# Nanobody substitutions at a site on scallop glutathione S-transferase 1

A helical phenylalanine, with a tyrosine beside it, marks the site where the starting nanobody (VHH) meets glutathione S-transferase 1 from Pectinidae. All complexes here are models, and all binding outcomes are predictions drawn from them, not measurements.

Target sequence: MPKYKVTYFESAGRAELTRLALCVAKQPFEDVRLKPEEWALQKESTPQGMLPILEVDEHIICQSGAMVRYIAREYGLYGNGNTENTEVDVILETTEDFVKDLIKFFYEKDPDKKTEAIKNFFDTTLPKFVAIYYEILCNNNGGNGWMVGSTVTIADLYVFSIFDGIKSFYGDDAVKAYTGNEKLEAHCKRVTEIPEIKNWLQRRPKE

Starting nanobody: DVQLQASGGGSVQAGGSLRLSCVASQNTLEDFDVGWYRQVPGSQRERVALIIGKIIIYAGSVEGRFTISRDNAKNSIYLQMNNLKPEDSAVYYCRAIDEESYWGQGTQVTVSS

Predicted structure:
Amino acid sequence: MPKYKVTYFESAGRAELTRLALCVAKQPFEDVRLKPEEWALQKESTPQGMLPILEVDEHIICQSGAMVRYIAREYGLYGNGNTENTEVDVILETTEDFVKDLIKFFYEKDPDKKTEAIKNFFDTTLPKFVAIYYEILCNNNGGNGWMVGSTVTIADLYVFSIFDGIKSFYGDDAVKAYTGNEKLEAHCKRVTEIPEIKNWLQRRPKE
Amino acid sequence: DVQLQASGGGSVQAGGSLRLSCVASQNTLEDFDVGWYRQVPGSQRERVALIIGKIIIYAGSVEGRFTISRDNAKNSIYLQMNNLKPEDSAVYYCRAIDEESYWGQGTQVTVSS
Repeated sequence: MPKYKVTYFESAGRAELTRLALCVAKQPFEDVRLKPEEWALQKESTPQGMLPILEVDEHIICQSGAMVRYIAREYGLYGNGNTENTEVDVILETTEDFVKDLIKFFYEKDPDKKTEAIKNFFDTTLPKFVAIYYEILCNNNGGNGWMVGSTVTIADLYVFSIFDGIKSFYGDDAVKAYTGNEKLEAHCKRVTEIPEIKNWLQRRPKE
Repeated sequence: DVQLQASGGGSVQAGGSLRLSCVASQNTLEDFDVGWYRQVPGSQRERVALIIGKIIIYAGSVEGRFTISRDNAKNSIYLQMNNLKPEDSAVYYCRAIDEESYWGQGTQVTVSS
């Protein structure tokens, strides 16, 4: 059994998808969360000077997308065959676009421009991506299962994780387009009812 | 990095008021979004109030009773808590936010019946 260690900052952030994947795979892992001063001491020892990293025994994997895909390939969380693998990648890359729009607010220093960007994101961008995820879900097994194929994949975990993060930060009303969608709400519940996910969500460090 | 120091907690009778303060050091707050959170033992932290740009968000349970403010000249964040109720008893944390989150240590608020 490989020894897994995930290292990131004191948050869910870019490491959370890998943590969720390890939980679903039933793989114990060390969850290392660095304070800024601890990171300053370790930065030069990481492959690209960045977090997160995943250690698999003596090997170090960087890049959050590569880390989670490594776990997904190893434990059957990536779909079956090239077509389903590609469908998973479409959702992951779509979700990266969504995240990119989400995080750019934090770099805007003008309060008026920041306020306008946040309003546009919740009024326009978020409903657009909800519609995309709804269509994907409904085109797979009538929307009553997973995003891809017949079993859970990292695509399901990523969509769940992003909306969970938005809800935690901005509040329940911010994601009402998502939670008010009957199919996506049911999908979210399917993810949270996975025993290892349910247990992780209860015991994970507070942000 | 920013370091946050929260203060102003204490014990008060229901219907009373408290003002929490949070002072930043090591960096200025003016480039951060800011907020107050609270936690009862055994529960997750809940957002009480948050300032993002010019948007202010309150938890429904405190709206109309609590007011968040910031004073960039004093590098400080405040939470004015009026008409306190026993269910407001918790450890209160201030938070500063850019692409990462920075938390103060908690200050205990206890509201007796």

Numbering is sequential along each chain and follows no antibody scheme. The binder's CDR2 and CDR3 approach the aromatic pair, target Phe169 and Tyr170. Each variant is built from and compared with the reference, the leading design at that point.

## Ile55→Asn and Ile57→Val

Ile55→Asn with Ile57→Val is a predicted loss for binding. In CDR2, Ile55 rests against target Thr115 and Ile118, while Ile57 grazes target Tyr170. The variant has no reliable modeled placement, though less nonpolar surface at either position could explain the loss. The starting design remains the reference.

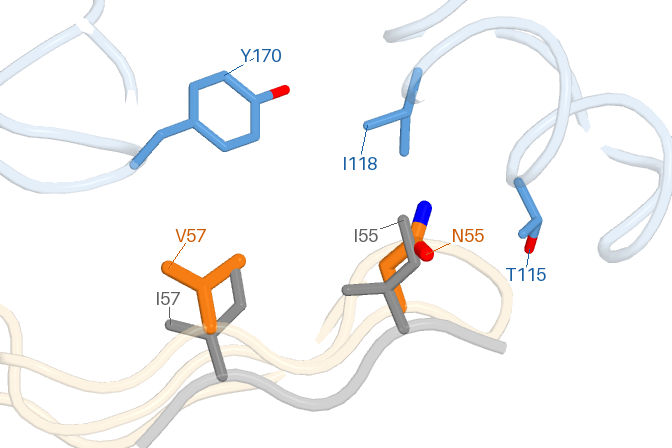
Ile55→Asn and Ile57→Val near target Thr115, Ile118 and Tyr170, with old side chains gray, new ones orange and target residues blue. Only one of the repeated predictions is pictured each time, with dashes for its possible hydrogen bonds; the text follows the consensus of the predictions, so the two can differ.

## Ile57→Val and Ile97→Val

If Ile57→Val and Ile97→Val are made, the binder is expected to bind worse. Each removes a carbon, beside target Tyr170 and Phe169 respectively. Shorter side chains may reach these rings poorly, but the variant's position is uncertain, and it is dropped.

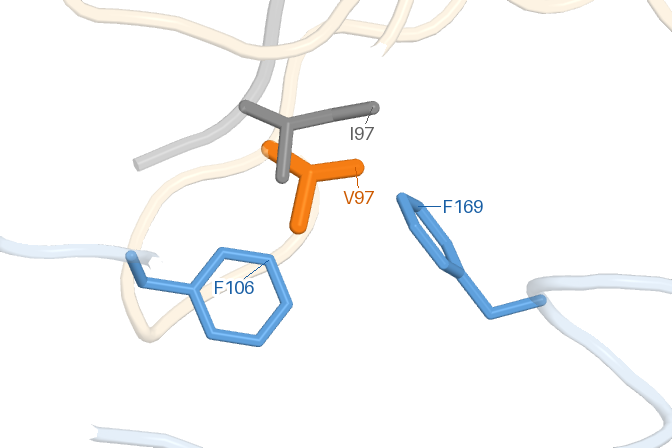
Ile97→Val with target Phe106 and Phe169.

## Arg95→Ile and Asp98→Asn

The predicted outcome of Arg95→Ile with Asp98→Asn is a loss of binding. In CDR3, Arg95 lies against target Phe169 and Asp98 brushes target Phe106. Both charges disappear, but without a dependable model the cause is unresolved. Neither substitution is kept.

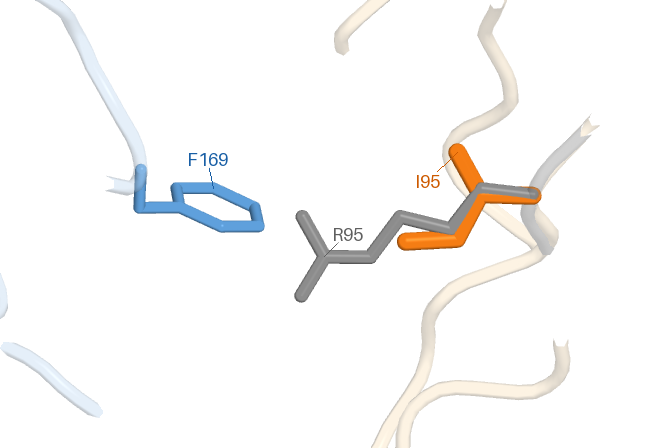
Arg95→Ile near target Phe169, with the variant laid onto the reference pose.

## Ile52→Thr

Ile52→Thr is a large predicted gain for binding. In CDR2, Ile52 contacts target Ile118, Phe169 and Tyr170; the smaller, more polar threonine retains only Ile118. Elsewhere, binder Glu100 reaches target Pro36, and binder Asp33 loses its packing against target Lys114.

Since direct contact shrinks, a plausible inference is that isoleucine crowds the aromatic pair and threonine lets the binder settle better. This variant becomes the reference.

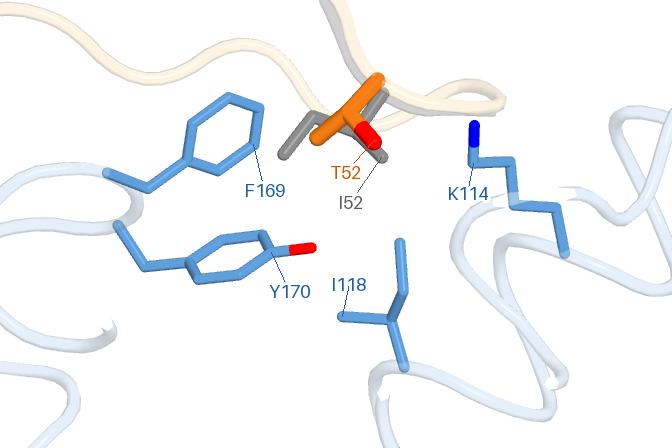
Ile52→Thr among target Lys114, Ile118, Phe169 and Tyr170.

## Asp98→Ser and Glu99→Gly

If Asp98→Ser and Glu99→Gly are made, the binder is predicted to bind about equally well. Position 98 stays in marginal contact, and glycine only skims target Tyr107, where Glu99 had rested. Neither CDR3 carboxylate appears essential. The reference stands.

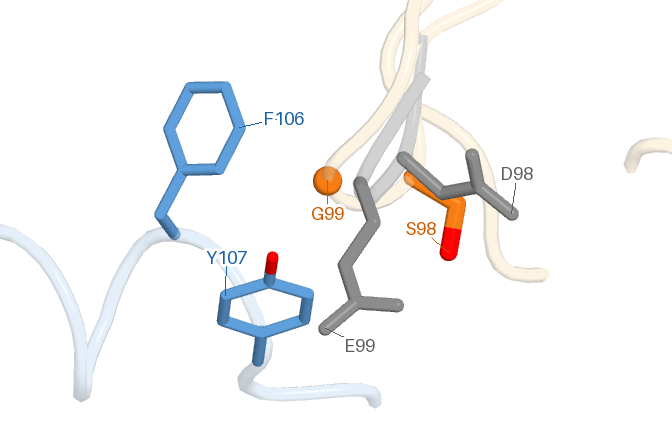
Asp98→Ser and Glu99→Gly beside target Phe106 and Tyr107.

## Leu50→Arg and Tyr102→Asn

The computed outcome of Leu50→Arg with Tyr102→Asn is a large loss of binding. In CDR2, Arg50 keeps leucine's contact with target Phe169 and hydrogen-bonds to its backbone, but binder Arg47 loses its own bond there. In CDR3, Asn102 only grazes target Pro36, which the tyrosine had covered. Binder Thr52 also shifts from target Ile118 to Tyr170.

The new hydrogen bond thus seems merely to replace an old one while nonpolar packing suffers. The variant is dropped.

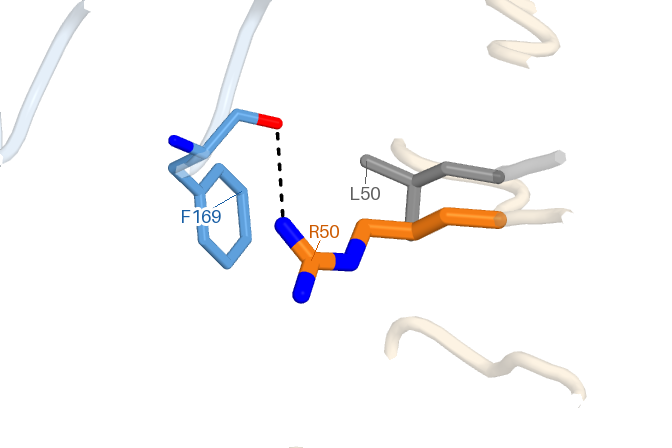
Leu50→Arg against target Phe169.

## Leu50→Phe, Ile55→Val and Tyr102→Gly

Leu50→Phe, Ile55→Val and Tyr102→Gly together are a large predicted loss for binding. They add bulk beside target Phe169, trim the side chain facing target Thr115 and Ile118, and remove the ring at target Pro36. No trustworthy arrangement emerges to separate these effects, and none is retained.

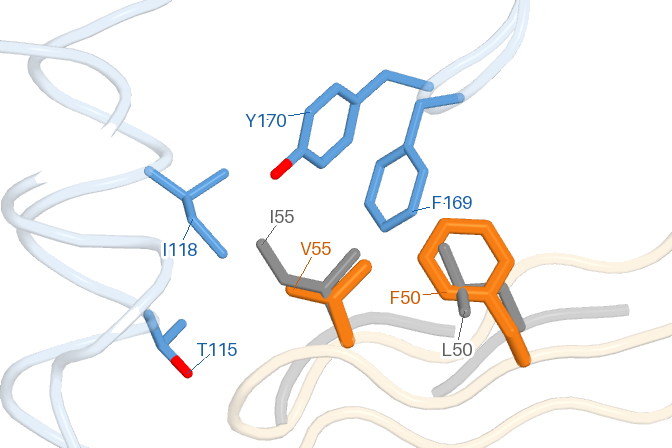
Ile55→Val and Leu50→Phe with target Thr115, Ile118, Phe169 and Tyr170.

## Ile57→Val and Ser101→Met

With Ile57→Val and Ser101→Met, the binder is expected to bind worse. Valine loosens the contact with target Tyr170, while Met101 in CDR3 reaches target Ser11. Binder Asp98 and Glu99 gain salt bridges to target Lys109, but binder Glu100 and Tyr102 leave target Phe9 and Pro36, and binder Lys54 loses packing against target Asp112.

The added ion pairs apparently fail to compensate. Val57 recurs in predicted losses, though never alone. The reference is unchanged.

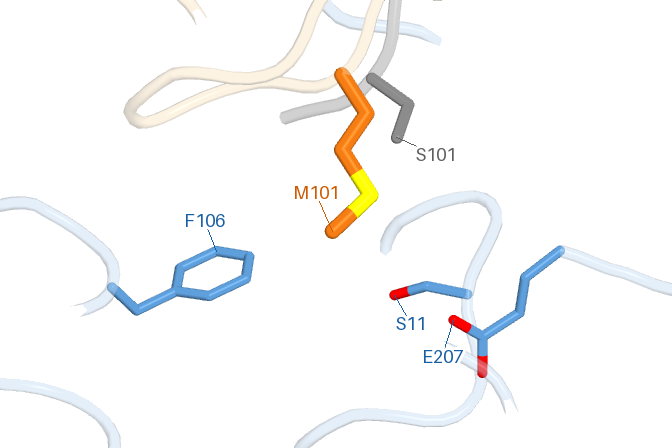
Ser101→Met with target Ser11, Phe106 and Glu207.

## Ile57→Phe and Glu99→Arg

The predicted outcome of Ile57→Phe with Glu99→Arg is no real change in binding. Phe57 preserves the contact with target Tyr170, which binder Arg47 and Leu50 now also reach. Arg99 lies against target Tyr107 as glutamate did, suggesting that charge matters little there. The variant is not adopted.

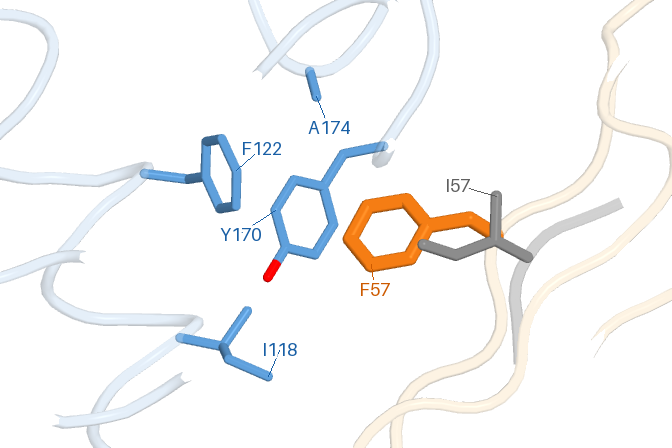
Ile57→Phe with target Ile118, Phe122, Tyr170 and Ala174.

## Lys54→Gly

Lys54→Gly is predicted to be binding-neutral. This CDR2 lysine contacts target Pro111, forms a salt bridge with target Asp112 and hydrogen-bonds through its backbone to target Thr115. Glycine keeps only the backbone bond, so the salt bridge appears dispensable, perhaps because water competes for both charges. The reference keeps Lys54.

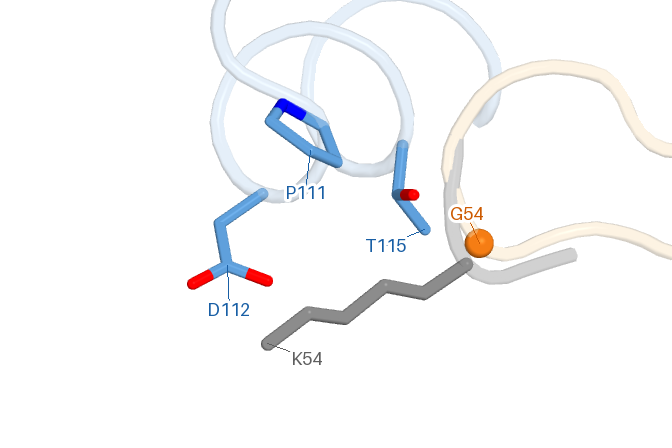
Lys54→Gly beside target Pro111, Asp112 and Thr115.

## Leu50→Asp, Ile57→Met and Tyr102→Thr

If Leu50→Asp, Ile57→Met and Tyr102→Thr are made, the binder is predicted to bind far worse. The original residues meet target Phe169, Tyr170 and Pro36, respectively. A carboxylate would suit the Phe169 ring poorly, but the variant cannot be placed reliably and the cause stays open. It is set aside.

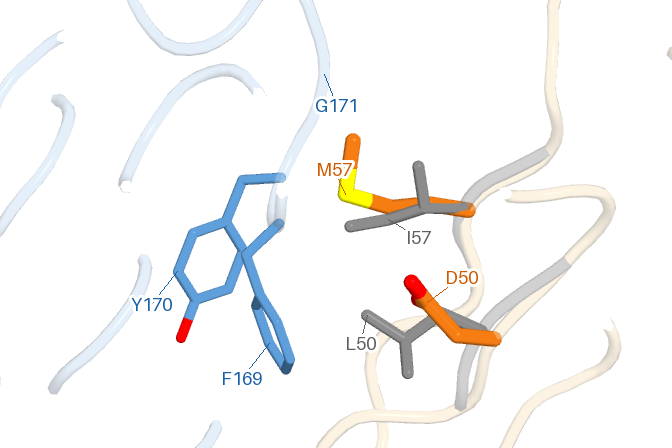
Ile57→Met and Leu50→Asp near target Phe169, Tyr170 and Gly171, with the variant laid onto the reference pose.

## Phe32→Tyr, Lys54→Asn and Glu100→Phe

The predicted outcome of Phe32→Tyr, Lys54→Asn and Glu100→Phe is a gain in binding. Position 32 in CDR1 makes no lasting contact in either form. Asn54 exchanges the salt bridge to target Asp112 for a hydrogen bond and keeps the backbone bond to target Thr115. In CDR3, Phe100 retains glutamate's contacts with target Phe9 and Pro36 and adds target Lys35 and Trp39.

An aromatic ring plausibly suits this largely nonpolar patch better than a carboxylate, although no substitution is isolated. All three enter the new reference.

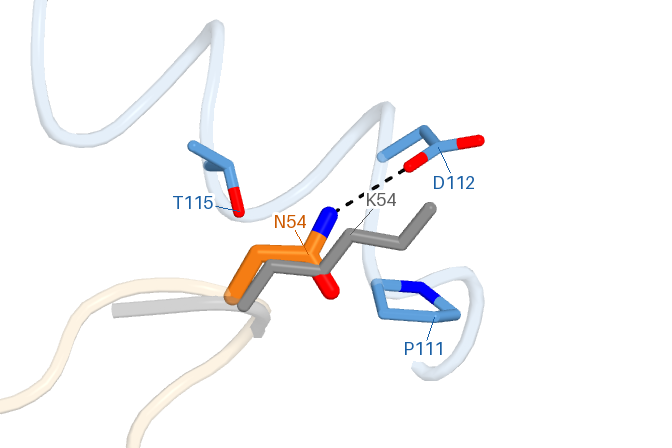
Lys54→Asn beside target Pro111, Asp112 and Thr115.

## Arg95→Met and Asp98→Leu

Arg95→Met with Asp98→Leu is binding-neutral in the prediction. Methionine gives up the salt bridge that Arg95 makes with target Glu207 in this reference, while Leu98 settles against target Tyr107, which aspartate only brushed. The changes may offset each other or both be minor. Neither is carried forward.

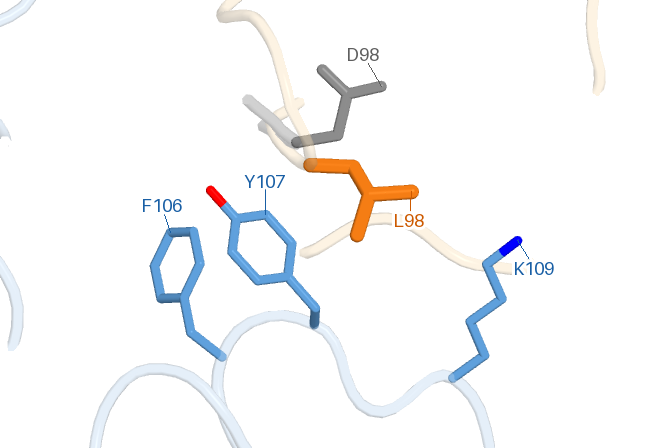
Asp98→Leu with target Phe106, Tyr107 and Lys109.

## Gly53→Leu and Asp98→Glu

If Gly53→Leu and Asp98→Glu are made, the binder is expected to bind far worse. Gly53 in CDR2 passes close to target Pro111, Lys114 and Thr115, whereas Asp98 is peripheral. A side chain at 53 might collide with that helix or strain the loop, though no dependable model confirms this. The reference stands.

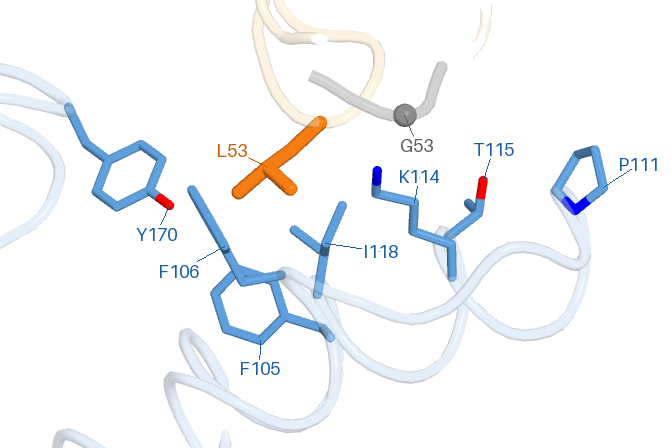
Gly53→Leu with nearby target residues including Pro111, Lys114, Thr115 and Ile118.

## Asp31→Gly and Ile56→Lys

The computed outcome of Asp31→Gly with Ile56→Lys is a gain in binding. In CDR1, Asp31 grazes target Lys109, and glycine lightly contacts both Glu108 and Lys109. Position 56 in CDR2 stays clear of the target.

Binder Arg47 gains contact with target Phe169 but loses a hydrogen bond to the target's Ser168 backbone, while binder Thr52 and Ile97 leave target Ile118 and Phe169. These shifts do not explain the gain. Both substitutions pass into the new reference.

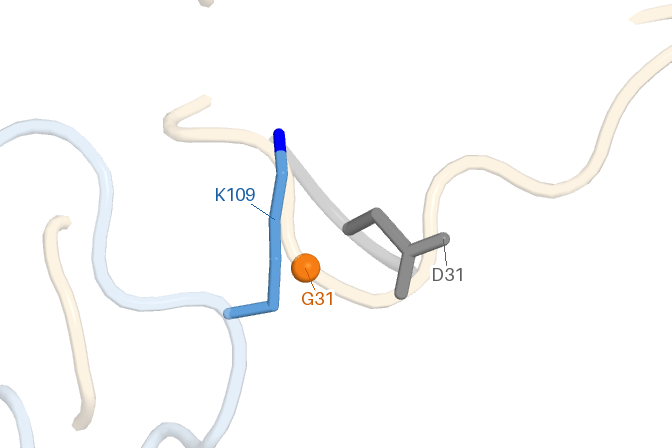
Asp31→Gly beside target Lys109.

## Leu50→Tyr, Asn54→Leu and Arg95→Tyr

Leu50→Tyr, Asn54→Leu and Arg95→Tyr together are a large predicted loss for binding. Tyr50 still meets target Phe169. Leu54 keeps the backbone bond to target Thr115 but sets a nonpolar group against target Asp112, where asparagine had hydrogen-bonded. Tyr95 makes no lasting contact, and binder Gln44 slips off target Pro205.

Earlier neutral variants at 54 and 95 cast suspicion on position 50, though these particular replacements could also be responsible. The variant is dropped.

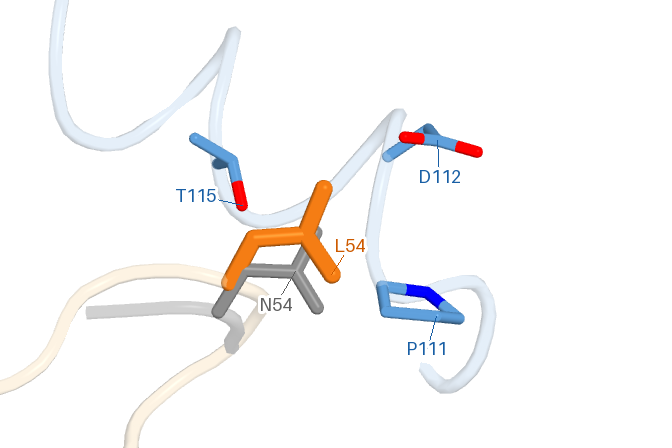
Asn54→Leu beside target Pro111, Asp112 and Thr115.

## Gly53→Phe, Asn54→Gln and Asp98→Tyr

With Gly53→Phe, Asn54→Gln and Asp98→Tyr, the binder is predicted to bind far worse. All add bulk, at 53 and 54 beside target Pro111 and Thr115, and at 98 near target Tyr107. Crowding at 53 is again plausible, but the complex is too uncertain to tell. The reference is unchanged.

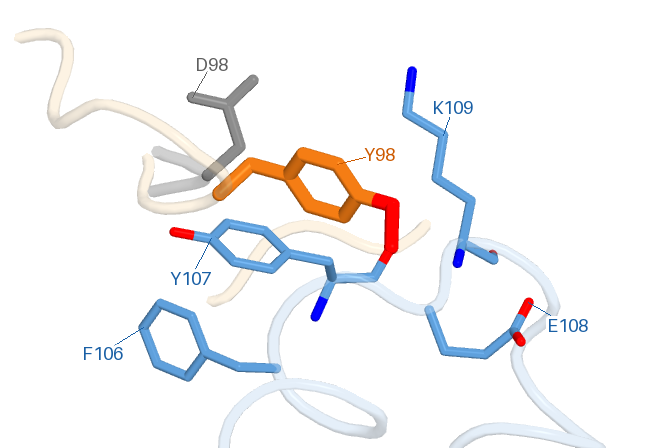
Asp98→Tyr with target Phe106, Tyr107, Glu108 and Lys109.

## Leu50→Asn, Gly53→Arg and Glu99→Asp

The predicted outcome of Leu50→Asn, Gly53→Arg and Glu99→Asp is a large loss of binding. They introduce an amide beside target Phe169, a long cation near target Lys114 and a shorter acid at target Tyr107. The variant finds no reliable placement. Because position 99 tolerated glycine and arginine, positions 50 and 53 are likelier causes. None is kept.

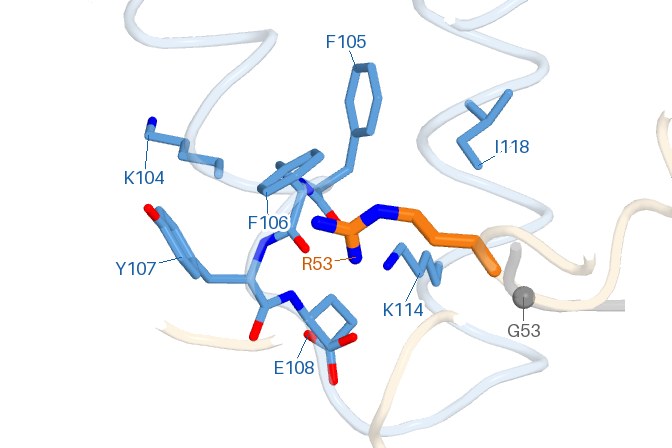
Gly53→Arg near target residues including Phe106, Lys114 and Ile118, with the variant laid onto the reference pose.

## Final design

The best design carries Asp31→Gly, Phe32→Tyr, Ile52→Thr, Lys54→Asn, Ile56→Lys and Glu100→Phe. It is predicted to bind far better than the starting nanobody, and its interface is modeled with confidence.

Final sequence: DVQLQASGGGSVQAGGSLRLSCVASQNTLEGYDVGWYRQVPGSQRERVALITGNIKIYAGSVEGRFTISRDNAKNSIYLQMNNLKPEDSAVYYCRAIDEFSYWGQGTQVTVSS

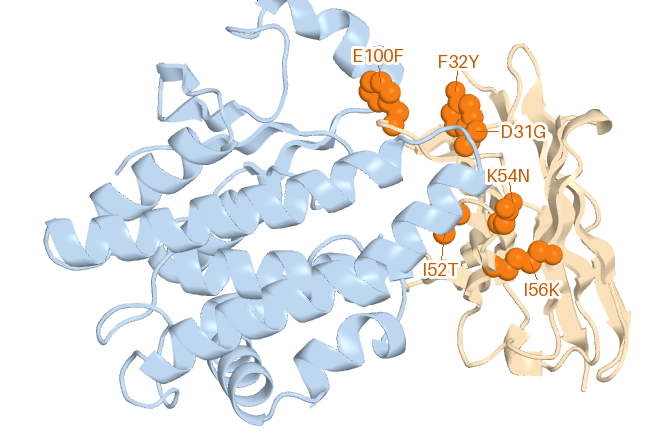
The final complex, with the target pale blue, the binder pale orange and side chains that differ from the start as orange spheres.

## What the predictions favor at this site

At target Phe169 and Tyr170, the predictions favor binder Leu50, a sizable nonpolar residue at 57 (isoleucine or phenylalanine), and the small threonine at 52, the only gain traced to a single substitution. Along the neighboring helix, they favor Gly53, Ile55 against target Thr115 and Ile118, and a backbone hydrogen bond from 54, where asparagine fits but a positive charge is unnecessary.

In CDR3, the favored design sets aromatic residues at 100 and 102 over the target's Phe9, Pro36 and Trp39 patch, with Ile97 against target Phe106. Binder Asp33 pairs with target Lys114. From the framework, Arg47 bonds to the target's Phe169 backbone, while Tyr37 and Gln44 engage its C-terminal tail; these supporting positions are untested.

The predictions disfavor replacing Leu50, Gly53 or Tyr102 and shortening Ile55 or Ile57, although each was tested only alongside other substitutions. Positions 98 and 99 accept varied side chains, and extra salt bridges appear a poor trade for nonpolar packing.